A tryptophan on a helix, with a lysine one turn along, is the landmark of this site on the bacterial UPF0303 protein FAES_1680. Facing it is a 72-residue minibinder. None of the binders described here has been made or assayed, so all structures and binding effects are predictions.

Target sequence: MNSSIDRDLAQIAHQEAQLQFDTFDADTAWQLGTLLKEAVAARHKAVSIEIRLVGQPLFFYAMPGTTPDNDDWIRRKRNVVERFHRSSYAMGLELARKQTSLDDKWGLPVRDYAPHGGSFPIWLRGTFVGTITISGLPQREDHSIVVAVLADWLNKPLAQLALTEAV

Starting binder: MKVDLSKFTDKQIRLLERMLVALEAGNWDEFEDLMQRFLRDAAKTGLGKDLKIDPNNTDAQVEFVEEFARQR

Backbone model:
């Protein structure tokens, strides 16, 4: 299938391969979380933001206008990334392409898993160590803002990594 | 886009109604989750080809749900 989904999946695989860290600590999380908040505010929008190592939250900020539902969406998006070590957007696109769900395919309940864009794996020198997650915008936009902030932080050219507009 | 409510199951109508609530509240994660569930269910009942809703185009999805609201 030569759909926009196949093109996006290929590009997201490229994003995940290129956006890897050599160092990552609590100061990194503070700075990235602040940059995410600033990027969303510049669009006159609001999200909740989480940066979390497996087992340890490092950053959380709920921008004004968000609700506790955003916190729950963050948790469920994060659970997908922790289970599959793939961005939540990539997982959602694969499921949409195959017309299935995590519940149907793996028995993973919707209560705890949301395969929707906005959560991205933190790779530290080839090891999965945590997630960067936002919730509050349409999923393609949530995903793309995270990628843009990461690309800038890691000095990777965004033009080579960004998703194209849907056709 | 033309919306013919007689072709939708009760489950599909309930999903559309929930999507409208989510859209009016600005709950984008909920809206897009419900849309994915709707499109998957529509494919199972043979309506997917008739709908022609791009699963990657949020604007098209919003327009579809707004048309449903105008006709319900």
């Amino acid at each position: 299938m030569n759909s926009s989904i196949d093109r996006d999946l290929a590009q997201i695989a490229h994003q995940e391969a290129q956006l890897q860290f050599d160092t990552f600590d609590a100061d990194t999380a503070w700075q990235l979380g602040t940059l995410l908040k600033e990027a969303v505010a510049a669009r006159h929008k609001a999200v909740s933001i989480e940066i979390r190592l497996v087992g340890q939250p490092l950053f959380f900020y709920a921008m004004p206008g968000t609700t506790p539902d955003n916190d729950d969406w963050i948790r469920r998006k994060r659970n997908v990334v922790e289970r599959f070590h793939r961005s939540s957007y990539a997982m959602g696109l694969e499921l949409a392409r195959k017309q299935t769900s995590l519940d149907d395919k793996w028995g993973l309940p919707v209560r705890d898993y949301a395969p929707h864009g906005g959560s991205f794996p933190i790779w530290l020198r080839g090891t999965f160590v945590g997630t960067i997650t936002i919730s509050g915008l349409p999923q393609r936009e949530d995903h793309s803002i995270v990628v843009a902030v990461l690309a800038d932080w890691l000095n990777k050219p965004l033009a080579q990594l960004a998703l194209t507009e849907a056709v | 886009m033309k919306v013919d409510l007689s072709k939708f199951t009760d489950k599909q109508i309930r999903l559309l109604e929930r999507m409208l609530v989510a859209l009016e509240a600005g709950n984008w994660d909920e809206f897009e989750d419900l849309m994915q569930r709707f499109l998957r269910d529509a494919a199972k009942t043979g309506l997917g080809k008739d709908l022609k809703i791009d699963p990657n185009n949020t604007d098209a999805q919003v327009e579809f749900v707004e048309e449903f609201a105008r006709q319900r």

From the binder's second helix, Asp29 and Asp33 lie against that tryptophan, the target's Trp73, while Trp28 and Glu32 meet the target loop from Leu137 to Gln139. A binder loop carrying Pro55 and Asn56 reaches the target's N-terminal helix. Each mutant is compared with the reference, the best design so far, initially the starting binder.

## Mutant 1: positions 29 and 40

With methionine in place of Asp29 and serine in place of Arg40, I would sum up predicted binding as much worse. Met29 still rests on the target's Trp73, but loses the salt bridge to Lys77 and the hydrogen bond to Ser135. Farther along the helix, the short serine hardly reaches the target's Gln99 and Thr100. Either loss could contribute.

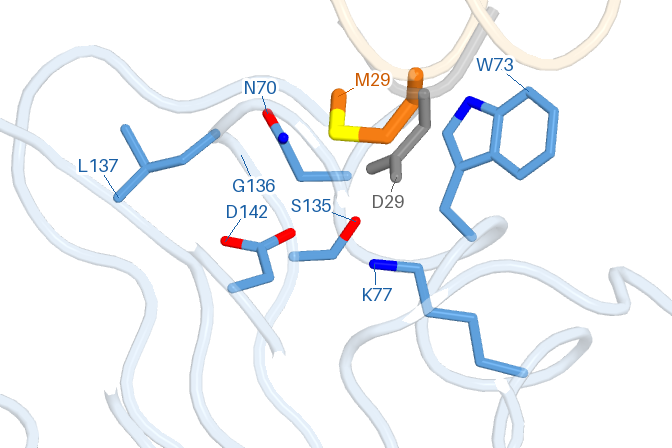
Methionine (orange) in place of Asp29 (gray), with target residues including Trp73, Lys77 and Ser135 in blue. Only one of the repeated predictions is pictured each time, with dashes for its possible hydrogen bonds; the description keeps to bonds found in a majority of the models.

## Mutant 2: positions 27 and 56

Introducing lysine in place of Asn27 and threonine in place of Asn56 is predicted to raise binding. Loop position 27 makes no lasting target contact either way. Position 56 trades a hydrogen bond to the target's Asp8 for glancing contacts around Ile5, Tyr89 and Arg140. The contacts do not explain the gain. Both substitutions carry forward into the new reference.

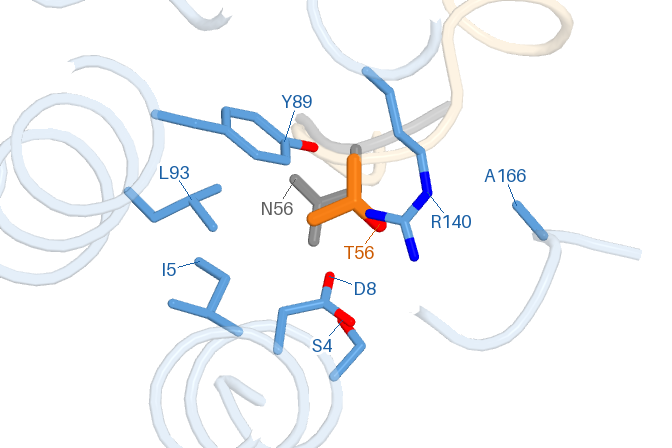
Threonine in place of Asn56, near the target's Ile5, Asp8, Tyr89 and Arg140.

## Mutant 3: positions 27 and 30

Predicted affinity with isoleucine in place of Lys27 and lysine in place of Glu30: reduced. Glu30, early in the second helix, sits near the target's Asp69, so reversing its charge looks attractive. Yet Lys30 forms no salt bridge and only brushes the target's Trp73, while Ile27 grazes Asp69. The binder's Lys44 also loses its bridge to the target's Asp104, which may contribute.

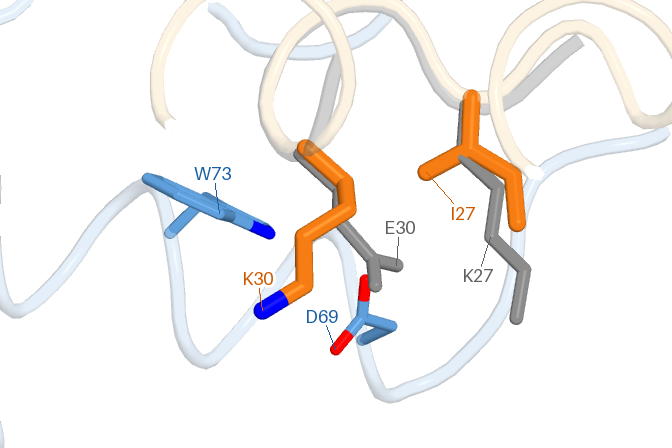
Lysine in place of Glu30 and isoleucine in place of Lys27, with the target's Asp69 and Trp73.

## Mutant 4: positions 30 and 36

With serine in place of Glu30 and glutamate in place of Gln36, modelled binding falls. Glu36, in mid-helix, turns faint contacts with the target's His116 and Gln139 into hydrogen bonds, and Ser30 removes the like charge beside its Asp69. Neither accounts for a decline, though the binder's Lys44 again loses its salt bridge.

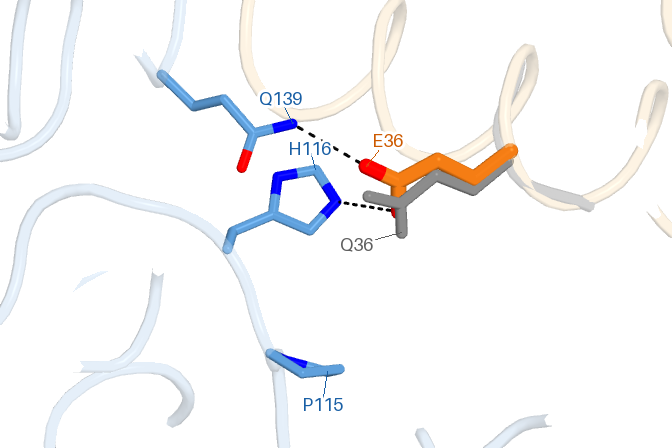
Glutamate in place of Gln36, beside the target's Pro115, His116 and Gln139.

## Mutant 5: positions 32 and 58

In a word, the prediction for methionine in place of Glu32 and tyrosine in place of Thr58 is neutral. Glu32 lies against the target's Pro138 and hydrogen bonds to the Gln139 backbone, whereas methionine simply leans on His116 and Gln139. Tyr58, in the fourth helix, keeps threonine's contact with Pro138. The binder's Asp33 lets go of His116, but Arg40 gains a bridge to the target's Asp104, so gains and losses may cancel.

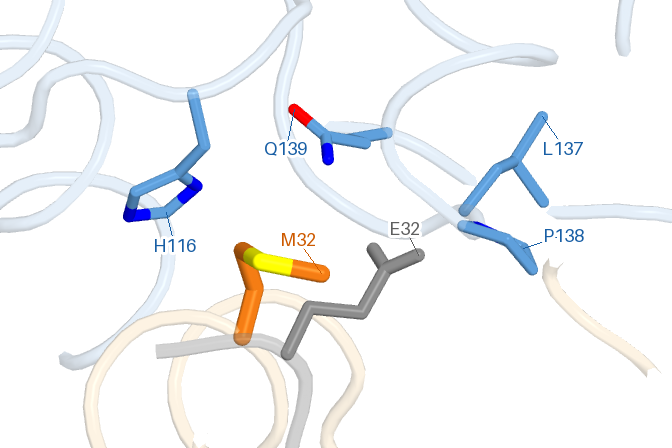
Methionine in place of Glu32, with the target's His116, Pro138 and Gln139.

## Mutant 6: positions 36 and 52

Introducing methionine in place of Gln36 and glutamate in place of Lys52 is expected to leave binding about the same. Methionine exchanges glutamine's marginal contacts for a nonpolar one with the target's Ala96. Loop position 52, previously free of the target, just grazes its Met1. Both contacts are probably too modest to matter.

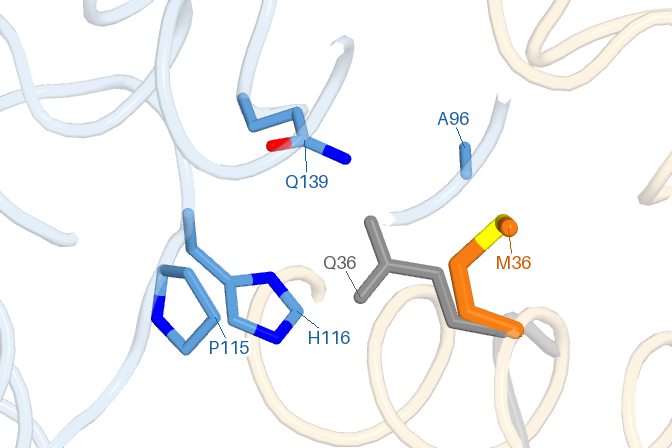
Methionine in place of Gln36, with the target's Ala96, Pro115, His116 and Gln139.

## Mutant 7: positions 32 and 56

Computed affinity with leucine in place of Glu32 and histidine in place of Thr56: sharply reduced. Leucine gives up the backbone bond to the target's Gln139 and settles against His116, which the binder's Asp33 leaves. Methionine does much the same in a neutral mutant, so suspicion falls on histidine. Its ring sits on the target's Ile5 and Leu93, which threonine only brushes, but those contacts reveal no obvious penalty.

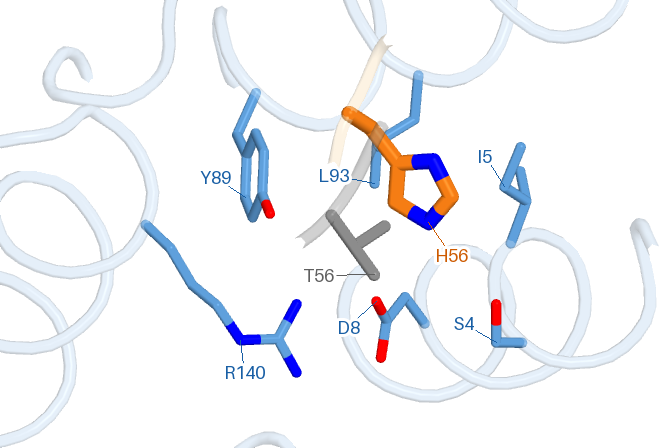
Histidine in place of Thr56, among the target's Ile5, Asp8, Leu93 and Arg140.

## Mutant 8: positions 29 and 30

With proline in place of both Asp29 and Glu30, predicted binding drops steeply. Both rings touch the target's Trp73, but the links to its Lys77 and Ser135 are gone. Consecutive prolines also restrict the backbone and could distort the start of the helix.

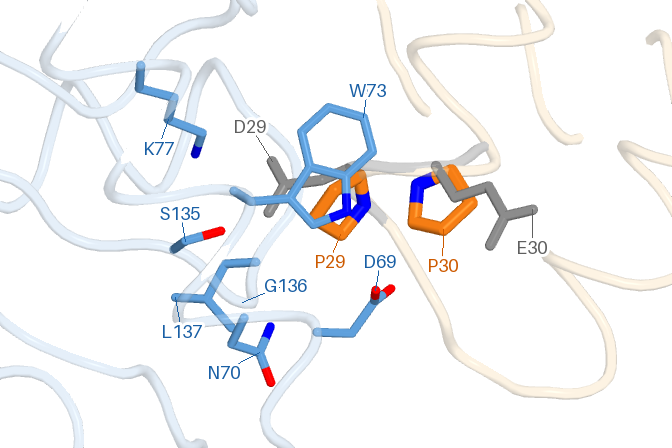
Prolines in place of Asp29 and Glu30, near the target's Asp69, Trp73, Lys77 and Ser135.

## Mutant 9: positions 29 and 32

My summary of the prediction for leucine in place of Asp29 and glutamine in place of Glu32 is far worse. No reliable bound arrangement emerges, so there are no new contacts to read. Glutamine could in principle keep the backbone bond to the target's Gln139, whereas leucine cannot pair with its Lys77 or Ser135, making position 29 the likelier cause.

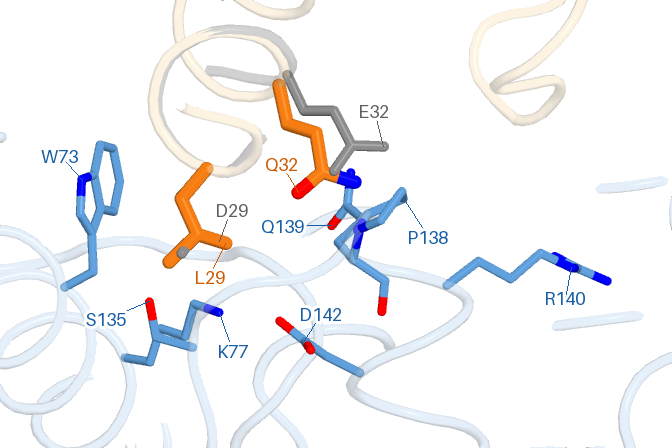
Leucine in place of Asp29 and glutamine in place of Glu32, overlaid on the reference pose near the target's Trp73, Lys77 and Gln139.

## Mutant 10: positions 29 and 54

Introducing leucine in place of both Asp29 and Asp54 is predicted to lower binding greatly. Again the binder cannot be placed with confidence. Asp54, in the loop, only skims the target's Ser4, so losing Asp29's polar contacts is the simpler explanation, although an effect on loop shape remains possible.

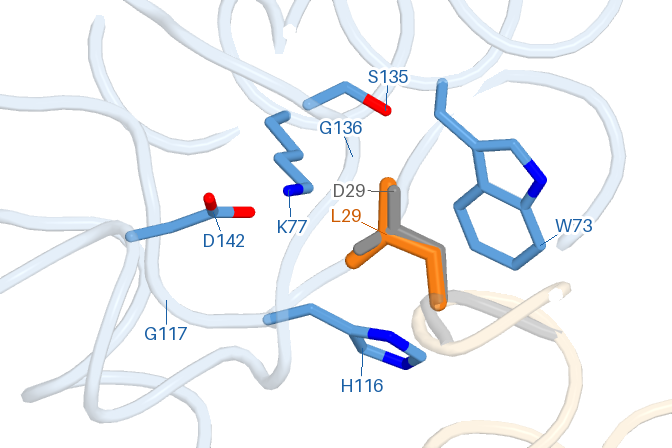
Leucine in place of Asp29, overlaid on the reference pose beside the target's Trp73, Lys77 and Ser135.

## Mutant 11: positions 28 and 54

Expected affinity with serine in place of Trp28 and threonine in place of Asp54: lower. Serine still meets the target's Leu137 and Pro138, but presumably covers much less of that nonpolar surface than an indole does. Thr54 gains a hydrogen bond to the backbone of the target's Val167, while the binder's Lys44 loses its salt bridge.

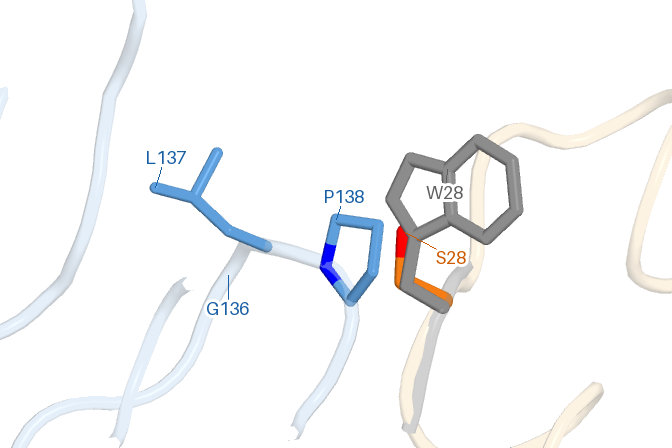
Serine in place of Trp28, against the target's Gly136, Leu137 and Pro138.

## Mutant 12: positions 40 and 43

With histidine in place of Arg40 and threonine in place of Ala43, computed binding is essentially unaltered. Arginine lies along the target loop from Gln99 to Ser101. Histidine loses Gln99 but hydrogen bonds to the target's Asp104, and Thr43 touches Gln99 as alanine does. This end of the helix seems accommodating.

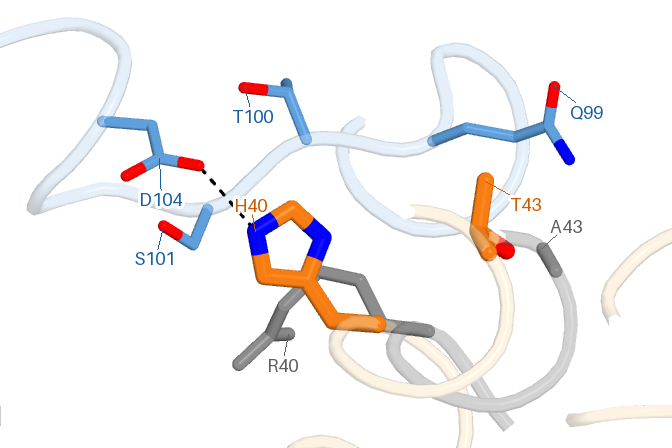
Histidine in place of Arg40 and threonine in place of Ala43, with the target's Gln99, Thr100, Ser101 and Asp104.

## Mutant 13: positions 36 and 40

For glutamate in place of Gln36 and leucine in place of Arg40, one word covers the prediction: neutral. Glu36 again hydrogen bonds to the target's His116 and Gln139. Leucine keeps arginine's contacts with the target's Gln99 and Thr100, suggesting that position 40 can manage without a positive charge.

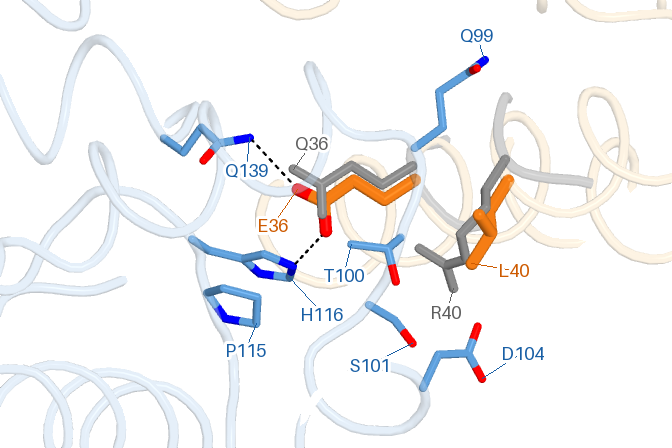
Leucine in place of Arg40 and glutamate in place of Gln36, with the target's Gln99, Thr100, His116 and Gln139.

## Mutant 14: positions 32 and 33

Introducing lysine in place of Glu32 and serine in place of Asp33 is expected to weaken binding severely. The modelled complex is too uncertain to interpret. In the reference these acids engage the target's Gln139, Trp73 and His116. Removing both and adding a positive charge may suit a surface bearing Lys77 and Arg140 poorly, but the two substitutions cannot be separated.

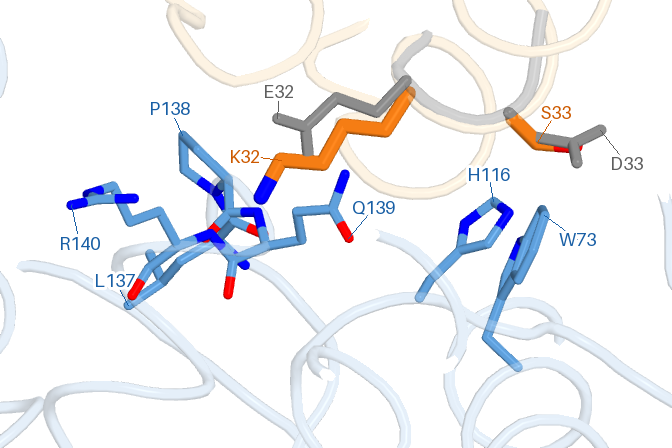
Lysine in place of Glu32 and serine in place of Asp33, overlaid on the reference pose with the target's Trp73, His116 and Gln139.

## Mutant 15: positions 29 and 56

Predicted affinity with methionine in place of Asp29 and aspartate in place of Thr56: greatly reduced. Asp56 replaces loose contacts with a salt bridge to the target's Arg140 and a hydrogen bond to Tyr89, although it also approaches Asp8. Met29 touches the target's Trp73 and Lys77 but offers the lysine no countercharge, a loss shared by every mutant lacking Asp29.

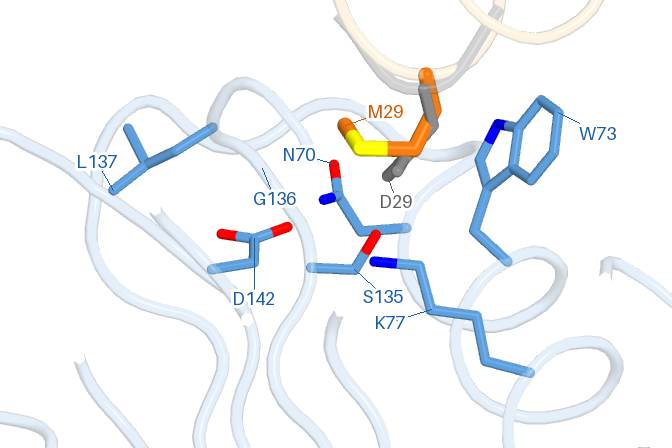
Methionine in place of Asp29, beside the target's Trp73, Lys77 and Gly136.

## Mutant 16: positions 32 and 56

With leucine in place of Glu32 and aspartate in place of Thr56, modelled binding holds steady. Leu32 again loses the backbone bond to the target's Gln139, and Asp56 again engages its Tyr89 and Arg140. This binder differs from mutant 7 only at position 56, so alongside Leu32, histidine is predicted to be much poorer there than aspartate. The tolerance of Asp56 also points toward Met29 as the trouble in mutant 15.

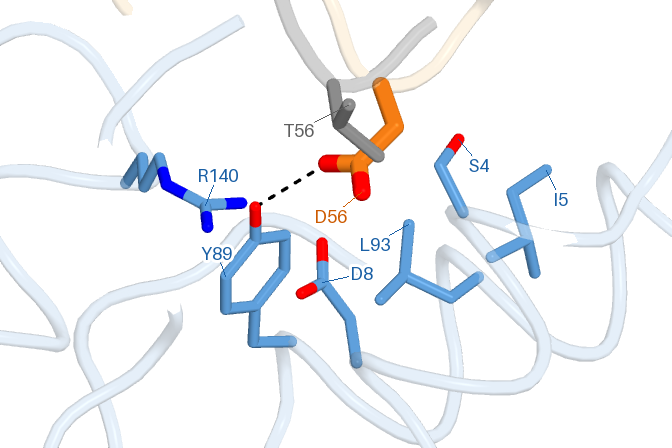
Aspartate in place of Thr56, among the target's Asp8, Tyr89, Leu93 and Arg140.

## Mutant 17: positions 32 and 56

If I had one word for the predicted effect of aspartate in place of Glu32 and arginine in place of Thr56, it would be better. The shorter acid leaves the target's Pro138 but keeps the Gln139 backbone bond. Where threonine only grazes the target, arginine forms a salt bridge with Asp8, hydrogen bonds to Ser4 and lies against Ile5 and Ala166, despite nearby Arg140.

Asp56 also meets one opposite and one like charge, so any advantage of arginine may lie in its reach and packing. Meanwhile, the binder's Trp28 and Asp29 both gain contact with the target's Gly136, perhaps because Asp32 lets the helix seat more closely. Neither substitution can take sole credit, and both enter the new reference.

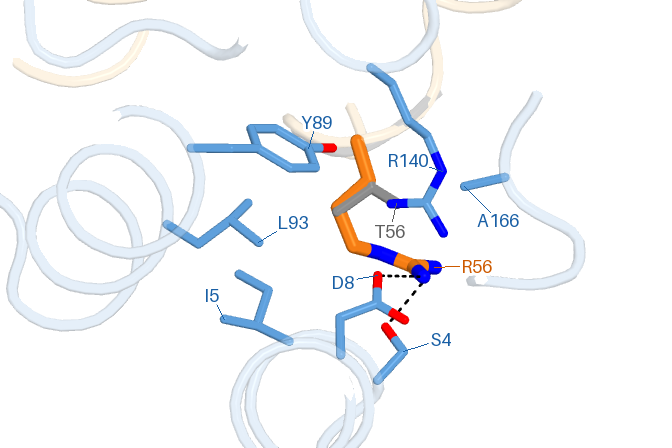
Arginine in place of Thr56, with the target's Ser4, Ile5, Asp8, Arg140 and Ala166.

## Mutant 18: positions 25 and 36

Introducing lysine in place of Ala25 and glutamate in place of Gln36 leaves predicted binding much as it is. Position 25, in the first helix, has no stable target contact with either side chain. In this reference Gln36 hydrogen bonds to the backbone of the target's Pro115. Glutamate cannot donate that bond and only brushes the target's Thr100 and His116, apparently at little cost.

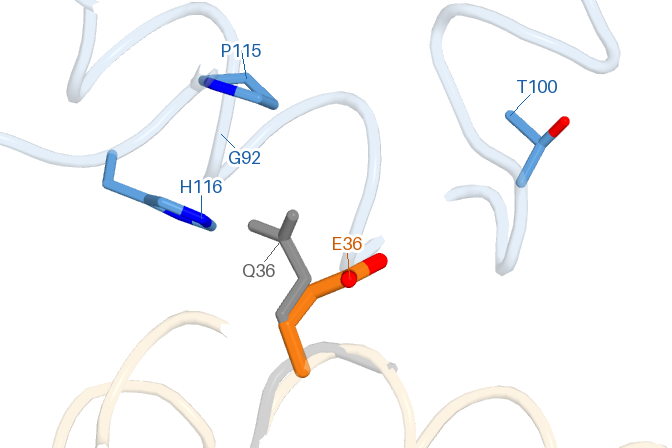
Glutamate in place of Gln36, near the target's Thr100, Pro115 and His116.

## Mutant 19: positions 33 and 53

Computed affinity with tyrosine in place of Asp33 and leucine in place of Ile53: about the same. Tyrosine stays on the target's Trp73 and reaches Val110, giving up the hydrogen bond to His116. The binder's Asp29 picks up that histidine, which may compensate. Loop position 53 gains only a faint contact with the target's Met1.

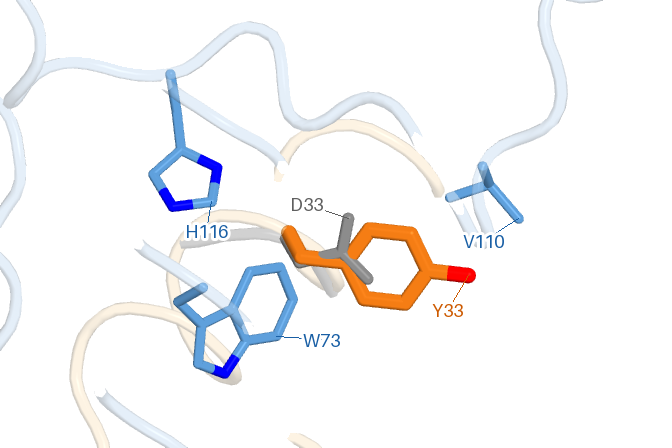
Tyrosine in place of Asp33, with the target's Trp73, Val110 and His116.

## The resulting binder

The best design is mutant 17, predicted to bind far better than the start. It carries lysine in place of Asn27, aspartate in place of Glu32 and, by way of threonine, arginine in place of Asn56.

Final sequence: MKVDLSKFTDKQIRLLERMLVALEAGKWDEFDDLMQRFLRDAAKTGLGKDLKIDPRNTDAQVEFVEEFARQR

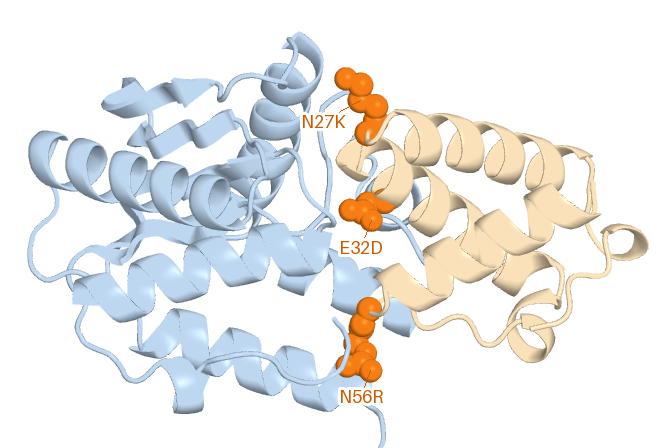
The final complex, with the target pale blue, the binder pale orange and side chains that differ from the start as orange spheres.

## What the target wants

Above all, the predictions favor aspartate at binder position 29, resting on the target's Trp73 and bonding to Lys77, Ser135 and the Gly136 backbone. It is never changed alone, but every mutant with methionine, leucine or proline there fares far worse. Next to it, a large nonpolar side chain such as Trp28 appears to suit the target's Leu137 and Pro138. The favored pairing at binder positions 32 and 56 is a short acid for the target's Gln139 backbone and an arginine for its Ser4 and Asp8.

Binder positions 36, 40, 43 and 58 look permissive, and position 33 accepts tyrosine as well as aspartate. Glu30 is worth keeping, since every mutant replacing it loses predicted affinity, although its contacts do not say why. Beyond the loss of Asp29, the predictions argue against serine at 28, histidine at 56, and lysine at 32 combined with serine at 33.